Interviewer: The target is a nucleotidyltransferase family protein from Alkalimarinus, possibly a single domain of it: MNNLSGLYILLAAGFSRRFGSPKQLHTLPSGSSIINTAIDALTKSGCDFVVAIREDDTALLAHLHHLNISIIKVKNAEQGLSSVIAEATEALHTRATDWIGICLADMPYIQSKTLTDLTSYVTPNTIIRPSYQGKPGHPVLFGRDYFDELTQLAGDDGAKSIIKRFPDALQAIDVEDSMVLYDIDKPESVR

The starting design is a 64-residue minibinder: QSEIEYIADAVYIFVVEKGPLEFAVDFLIDNGMTEEDVRKYLPKYLSEEDIENIVEELRELLSR

Folding the sequences together gives this model.
Amino acid sequence: MNNLSGLYILLAAGFSRRFGSPKQLHTLPSGSSIINTAIDALTKSGCDFVVAIREDDTALLAHLHHLNISIIKVKNAEQGLSSVIAEATEALHTRATDWIGICLADMPYIQSKTLTDLTSYVTPNTIIRPSYQGKPGHPVLFGRDYFDELTQLAGDDGAKSIIKRFPDALQAIDVEDSMVLYDIDKPESVR
Amino acid sequence: QSEIEYIADAVYIFVVEKGPLEFAVDFLIDNGMTEEDVRKYLPKYLSEEDIENIVEELRELLSR
Repeated sequence: MNNLSGLYILLAAGFSRRFGSPKQLHTLPSGSSIINTAIDALTKSGCDFVVAIREDDTALLAHLHHLNISIIKVKNAEQGLSSVIAEATEALHTRATDWIGICLADMPYIQSKTLTDLTSYVTPNTIIRPSYQGKPGHPVLFGRDYFDELTQLAGDDGAKSIIKRFPDALQAIDVEDSMVLYDIDKPESVR
Repeated sequence: QSEIEYIADAVYIFVVEKGPLEFAVDFLIDNGMTEEDVRKYLPKYLSEEDIENIVEELRELLSR
């Protein structure tokens, strides 16, 4: 029996502030934080993951130090989302032998079941993206054939440029989870 | 402490970020929240106006 091996990269290297504090550490009505909500979803999914944060984000590093999770510190976050993905993938591609999934910390309400279910579709030669009611969402999972493309990303578009270059590799998966469309920084627009 | 608080966090963010109210209401329905639950639990976090907007949208979607 062949089991695919991979991991999610949770991108938490942004610069945004919300509610008078760093967005990822903002305390929600429950007493939790946005970053902890995203981490909890990944933890409950049973999928392997690492969190990519800016190396200069001492507050977030201190917060996450108490959790038993893998962290990657990135240096190039000011160059844009693509540079964060490229740097994180370069650090991790030897650990993930079959796939890498790109998760955004700004989308903390994607269901754990969705995160798990998406991994069942990915193969070394596919790109997997969820769709809710015909609209494309997140996370996006890349088979190992696309790891070199991930490490070479530049600019502001993130992984979208890879999808445009390899449309035949893309498999859209219909999901019942509307939260695959909801980015808390872009509540009025969906992809 | 639980599932209701998790739901309240999500709805709070939708409201504060001025997101599409239909997503907040879909999320409530998907998690089995009734109008009674909304009126009981969400006033701790949201204004009366926001609660009434949520309830109006919830009723509209359920009544079709």

What is the site like?

Designer: It is mostly loops, with a few helical residues, and mixes charged, polar and hydrophobic side chains. The starting design, our current lead, has no reliable placement on the target. All structures and binding effects here are computed estimates, untested by experiment.

Interviewer: Any binding benefit from D9E/F27L in the binder?

Designer: None, it's a predicted liability. It lengthens an acid in helix 1 and removes a ring from helix 2. With no trustworthy pose before or after, contacts can't say why.

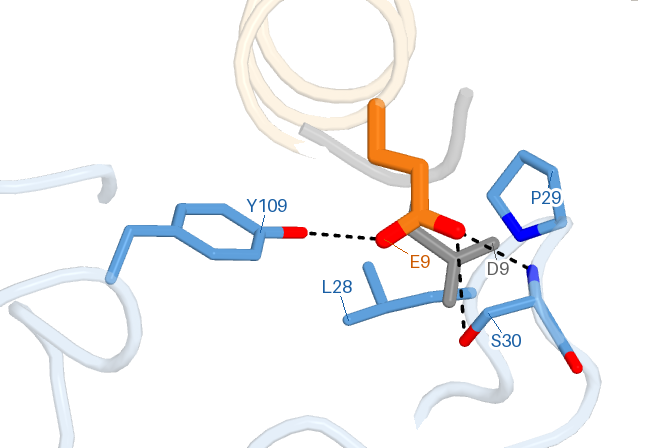
D9E, with the old side chain gray, the new one orange, and target Leu28, Pro29, Ser30 and Tyr109 blue. In every panel, a dashed line is a polar contact in that particular model; some don't hold up in repeat predictions, and the text doesn't count them.

Interviewer: After F14H/K18Y, does binding go down?

Designer: Yes, in the prediction. Helix 1 trades a hydrophobic ring for a polar one and a positive charge for an aromatic, and the placement stays uncertain.

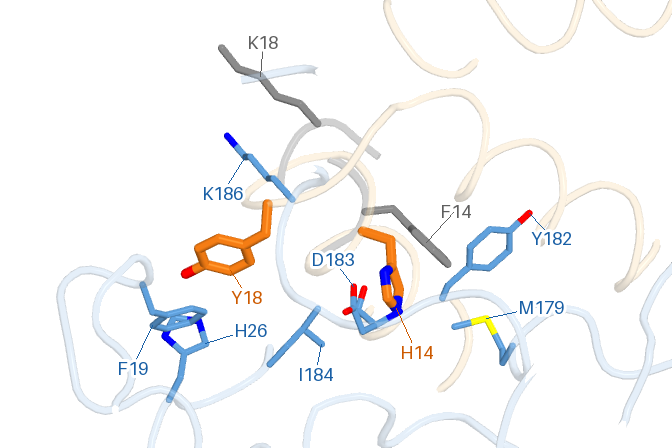
F14H/K18Y near target Phe19, Met179, Tyr182 and Ile184.

Interviewer: True or false: I13M/F14E/E17D would outperform the current lead.

Designer: False, it's expected to underperform. Helix 1 gains a flexible methionine, swaps a ring for a charge and shortens an acid, without finding a convincing pose.

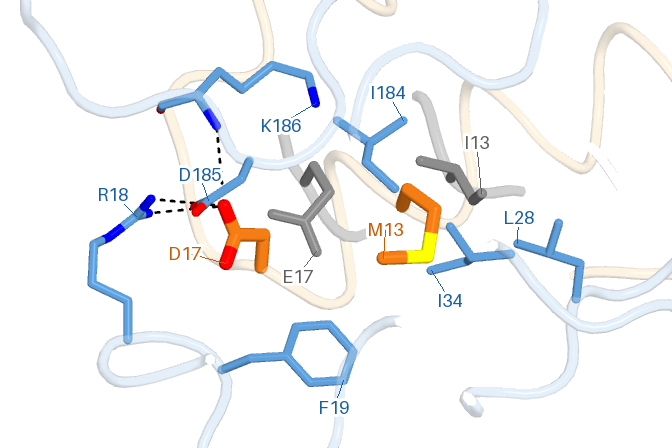
I13M and E17D near target Arg18, Phe19, Leu28 and Ile184.

Interviewer: The effect of D9P/Y45V?

Designer: Negative, as modelled. Proline may disrupt helix 1, and a binder loop loses its tyrosine, but there is no dependable interface to inspect.

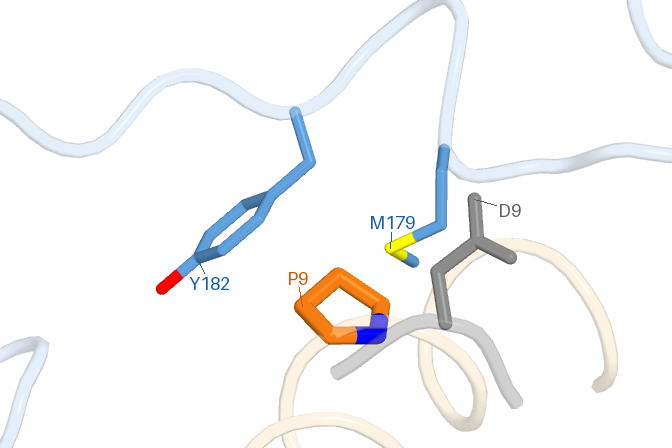
D9P near target Met179 and Tyr182, with the old binder laid onto the new pose.

Interviewer: Does binding gain from A10Y/Y45P?

Designer: No, it's predicted to suffer. Helix 1 takes on bulk and the loop a rigid proline, with the docking still unresolved.

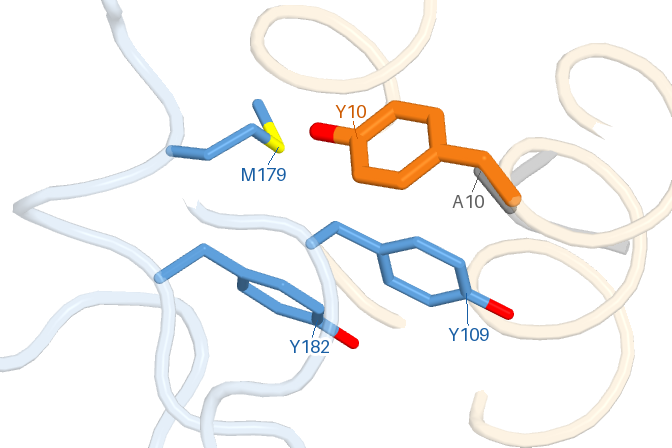
A10Y near target Tyr109, Met179 and Tyr182.

Interviewer: Does D9M/F14I lower binding?

Designer: Yes, computed binding drops. Helix 1 exchanges an acid and a ring for aliphatic side chains, and no firm pose emerges to explain the result.

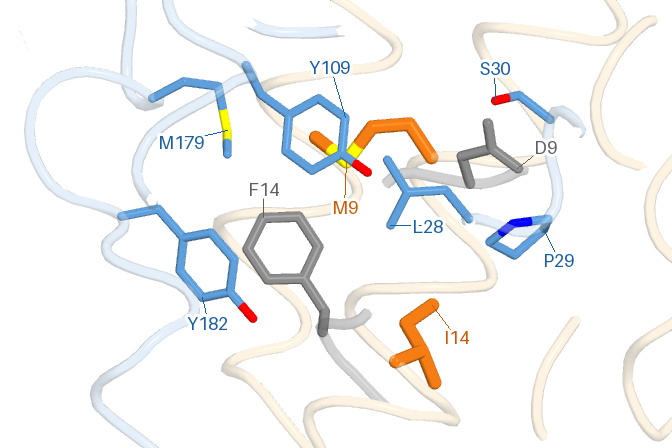
D9M/F14I near target Leu28, Ser30, Met179 and Tyr182.

Interviewer: True or false: V16Q/P20H would beat the current lead.

Designer: False, the prediction is roughly a tie. Helix 1 and the following loop become more polar, but the placement remains doubtful and we keep the starting design.

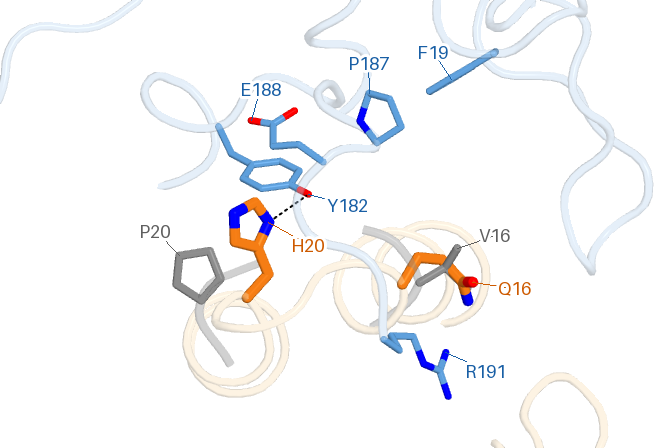
V16Q/P20H near target Phe19, Tyr182, Glu188 and Arg191.

Interviewer: A verdict on A10W/E17D?

Designer: Negative, by prediction. A large ring and a shorter acid in helix 1 yield no reliable contacts to interpret.

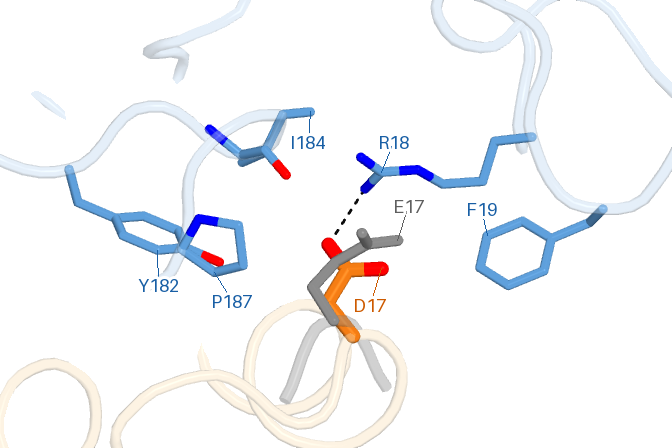
E17D near target Arg18, Phe19, Tyr182 and Ile184.

Interviewer: Any benefit from F14I/K18R?

Designer: Yes, a large predicted benefit, making this the current lead. A credible pose appears, with binder Ile14 against target Tyr182 and binder Arg18 just brushing target Glu188. A compact, branched side chain may suit that ring. But F14I also appears in the unsuccessful D9M/F14I, so I can't credit either replacement alone.

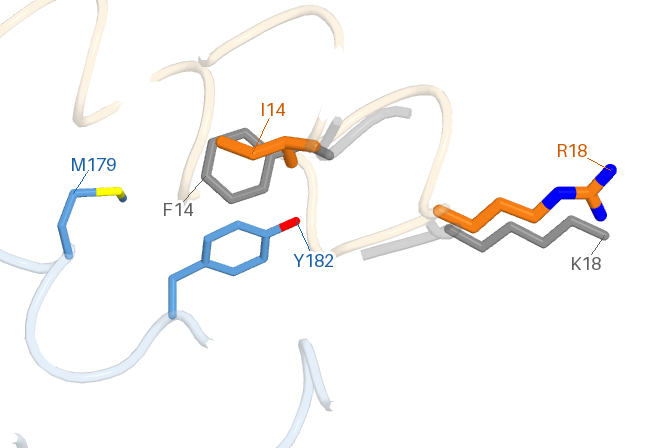
F14I/K18R near target Met179 and Tyr182.

Interviewer: After I14L/D30E, does binding fall?

Designer: Yes, steeply in the model. Binder Ile14 rests on target Tyr182, and binder Asp30 grazes target Gln111 and Glu176; after the replacements, the pose is no longer reliable. Leucine branches differently from isoleucine and may fit poorly, though either change could be responsible.

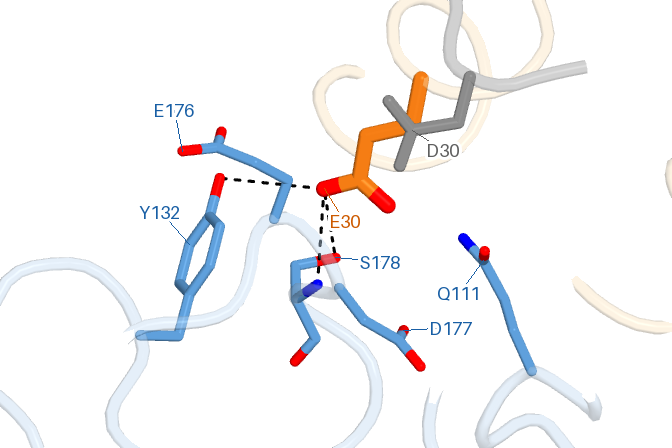
D30E near target Gln111, Tyr132, Glu176, Asp177 and Ser178.

Interviewer: True or false: G19Q/F23Q would do better than the current lead.

Designer: False, it's expected to do far worse. Binder Phe23 covers target Ser178, Met179, Leu181 and Tyr182, while binder Gly19 lies lightly against target Pro187. With the glutamines, the placement becomes uncertain. A polar amide is probably a poor substitute on that largely hydrophobic patch, and the loop may need glycine's flexibility.

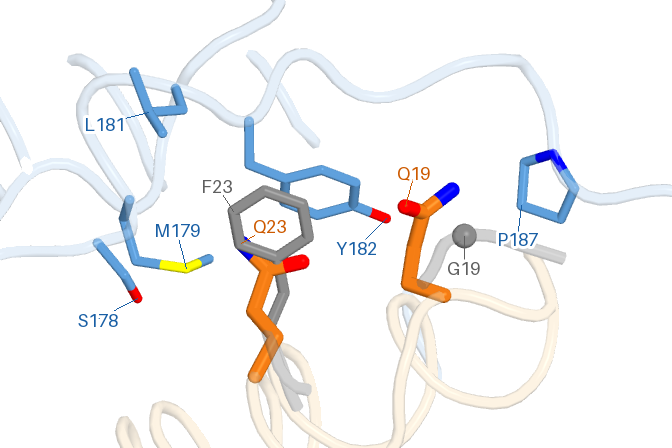
G19Q/F23Q near target Ser178, Met179, Leu181, Tyr182 and Pro187.

Interviewer: What does D26N/D30E do?

Designer: Positive, in the prediction, so it becomes the current lead. Binder Asn26 still touches target Ser178 but lacks the aspartate's hydrogen bond, and binder Phe23 loses contact with that serine. The longer binder Glu30 now hydrogen-bonds to both its side chain and backbone. That reach may outweigh sitting against the like-charged target Asp177. D30E is evidently tolerable here, which casts suspicion on I14L in the earlier pair.

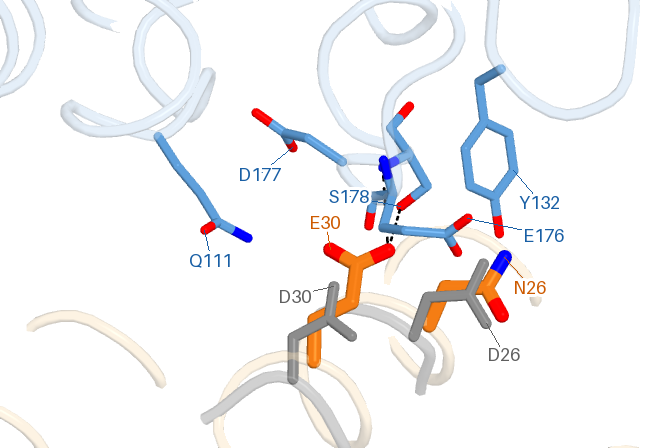
D26N/D30E near target Gln111, Tyr132, Asp177 and Ser178.

Interviewer: Is anything gained with Q1M/N26D?

Designer: No, it's a modelled liability. Binder Met1 keeps glutamine's contact with target Ser30 but not its hydrogen bond. Binder Asp26 stays against target Ser178 and adds a salt bridge to target Arg191, while binder Phe23 gains packing on target Met179. The lost hydrogen bond may matter, as may a second acid in this part of helix 2.

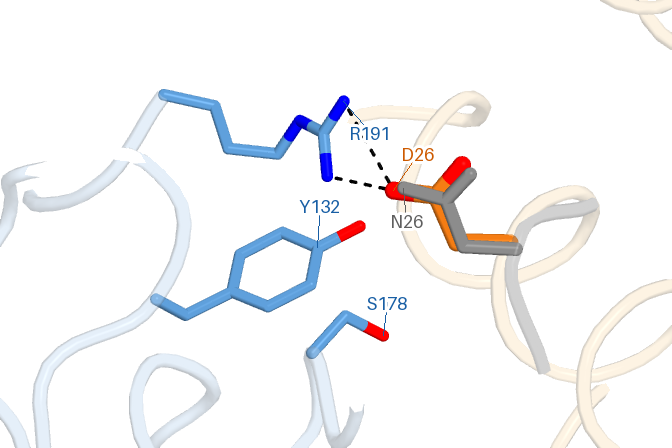
N26D near target Tyr132, Ser178 and Arg191.

Interviewer: Does binding weaken after E17I/P20E?

Designer: Yes, it's predicted to. Binder position 17 gives up its salt bridge to target Arg18 and leans on target Phe19 instead. Binder Pro20 simply rests on target Arg191, whereas Glu20 forms a salt bridge with it and hydrogen-bonds to target Tyr182, though near the acidic target Glu188. The pose shifts, adding hydrogen bonds to the target backbone but costing binder Phe23 and Phe27 some packing. Losing the original charge pair may be the problem.

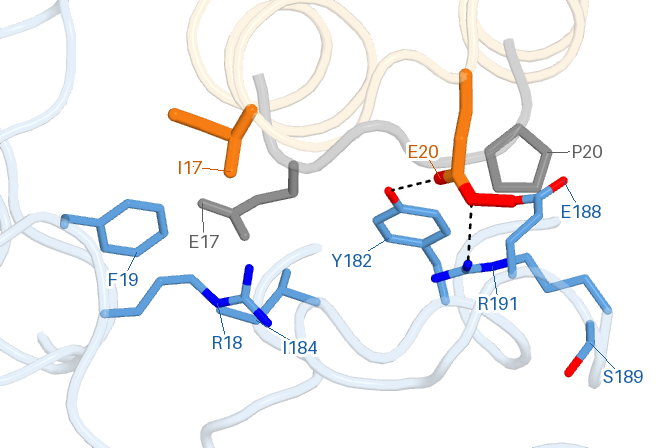
E17I/P20E near target Arg18, Phe19, Tyr182, Glu188 and Arg191.

Interviewer: True or false: I13M/E17A/E30Q would outperform the current lead.

Designer: False, it's expected to fall far short. Binder Met13 touches target Leu28, as isoleucine does. Binder Ala17 loses the salt bridge to target Arg18 and only skims its surroundings, again suggesting that an acid belongs there. Binder Gln30 avoids the repulsion from target Asp177 and hydrogen-bonds to target Gln111, Glu176 and Ser178, but loses the bond to the serine's backbone. Binder Phe27 also leaves target Tyr109.

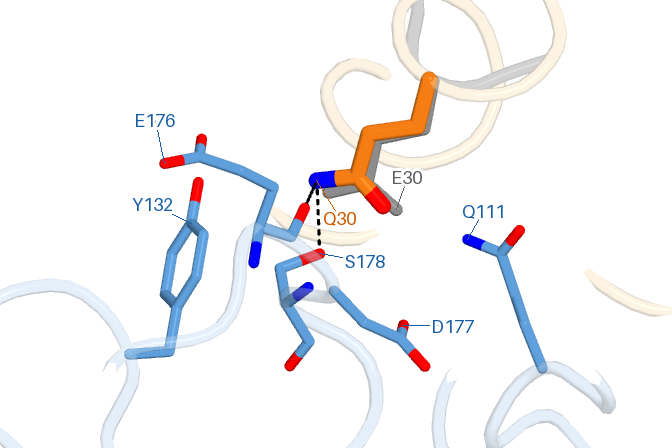
E30Q near target Gln111, Tyr132, Glu176, Asp177 and Ser178.

Interviewer: And Y6F/I13F/P20E?

Designer: Positive, as computed, and we carry all of it forward. Binder Phe6 extends tyrosine's contact with target Tyr109 to Thr37 and Gln111. Binder Phe13 reaches beyond target Leu28 to Arg18, Tyr109, Tyr182 and Ile184, plausibly filling space that isoleucine leaves open. Binder Glu20 again engages target Tyr182 and Arg191, this time with binder Glu17 retained.

Binder Gln1 moves from target Ser30 to Ser32 and Lys44, and binder Tyr12 meets target Leu28, while binder Phe23 and Phe27 lose some packing. No single replacement can claim the gain.

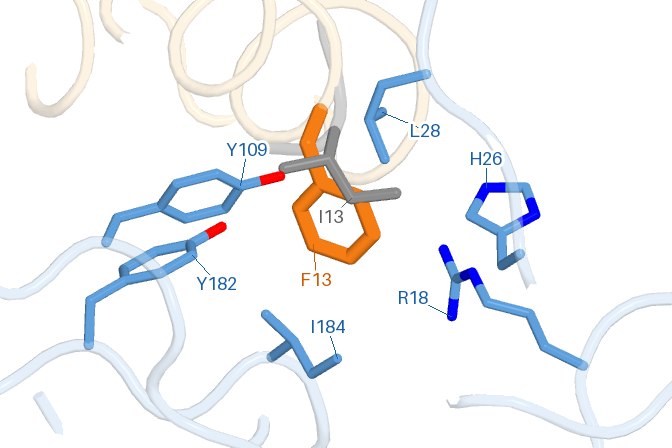
I13F near target Arg18, His26, Leu28, Tyr109, Tyr182 and Ile184.

Interviewer: Any binding benefit from E5Y/E30N?

Designer: None, it's a large predicted liability. Binder Tyr5 keeps the contact with target Ser30 and adds a hydrogen bond to target Lys44, but binder Gln1 loses its hydrogen bonds and binder Tyr12 leaves target Leu28. Binder Glu30 bonds to target Tyr132 and Ser178, whereas Asn30 holds only the tyrosine. The shorter amide may not reach the serine, though the new ring could also be unsettling helix 1.

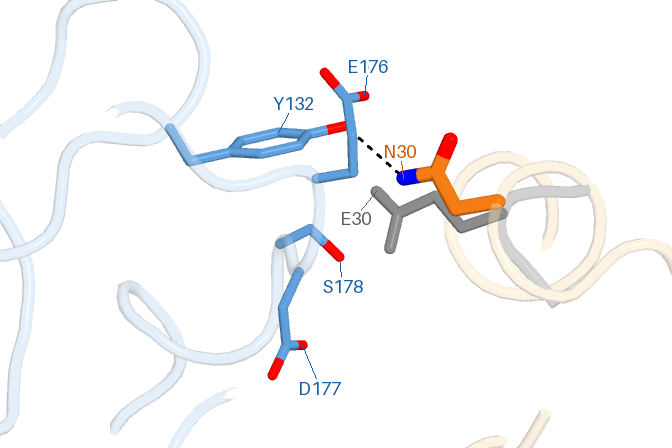
E30N near target Tyr132, Glu176, Asp177 and Ser178.

Interviewer: Which candidate is best overall?

Designer: The one carrying Y6F/I13F/F14I/K18R/P20E/D26N/D30E. It has a confidently modelled interface and far better predicted binding than the start: QSEIEFIADAVYFIVVERGELEFAVNFLIENGMTEEDVRKYLPKYLSEEDIENIVEELRELLSR

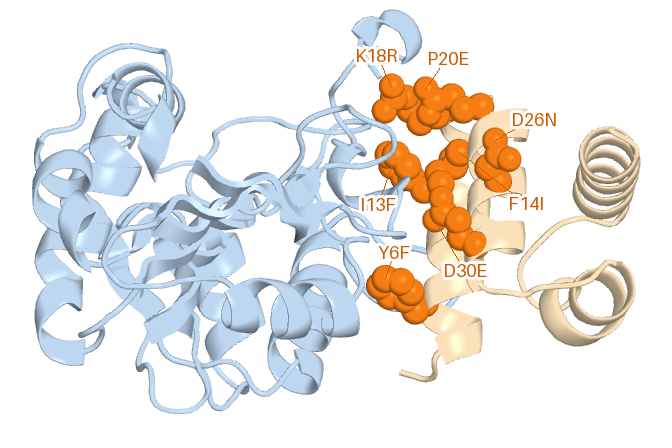
The final complex, with the target pale blue, the binder pale orange, and side chains that differ from the start as orange spheres.

Interviewer: So what does this target want from a binder?

Designer: The predictions favor a hydrophobic center. Binder Phe6 and Phe13 cover target Tyr109, with Phe13 also spanning Leu28, Tyr182 and Ile184. Binder Ile14 and Phe23 sit on target Met179 and Tyr182, and binder Phe27 joins them on the methionine.

Around that center, they favor long polar side chains. Binder Glu17 pairs with target Arg18, binder Glu20 with target Arg191, and binder Glu30 hydrogen-bonds to target Tyr132 and Ser178. Binder Arg18 bonds to the target backbone at Ile184 and Lys186. Toward the other end, binder Gln1 and Asp9 hydrogen-bond to target Ser32 and Ser30, respectively.

They disfavor candidates with leucine at binder position 14, glutamines at 19 and 23, a nonpolar residue at 17, or an amide at 30. Those replacements all come with others, so each warning is an inference. An added salt bridge or a relieved repulsion doesn't guarantee better predicted binding when other contacts are lost.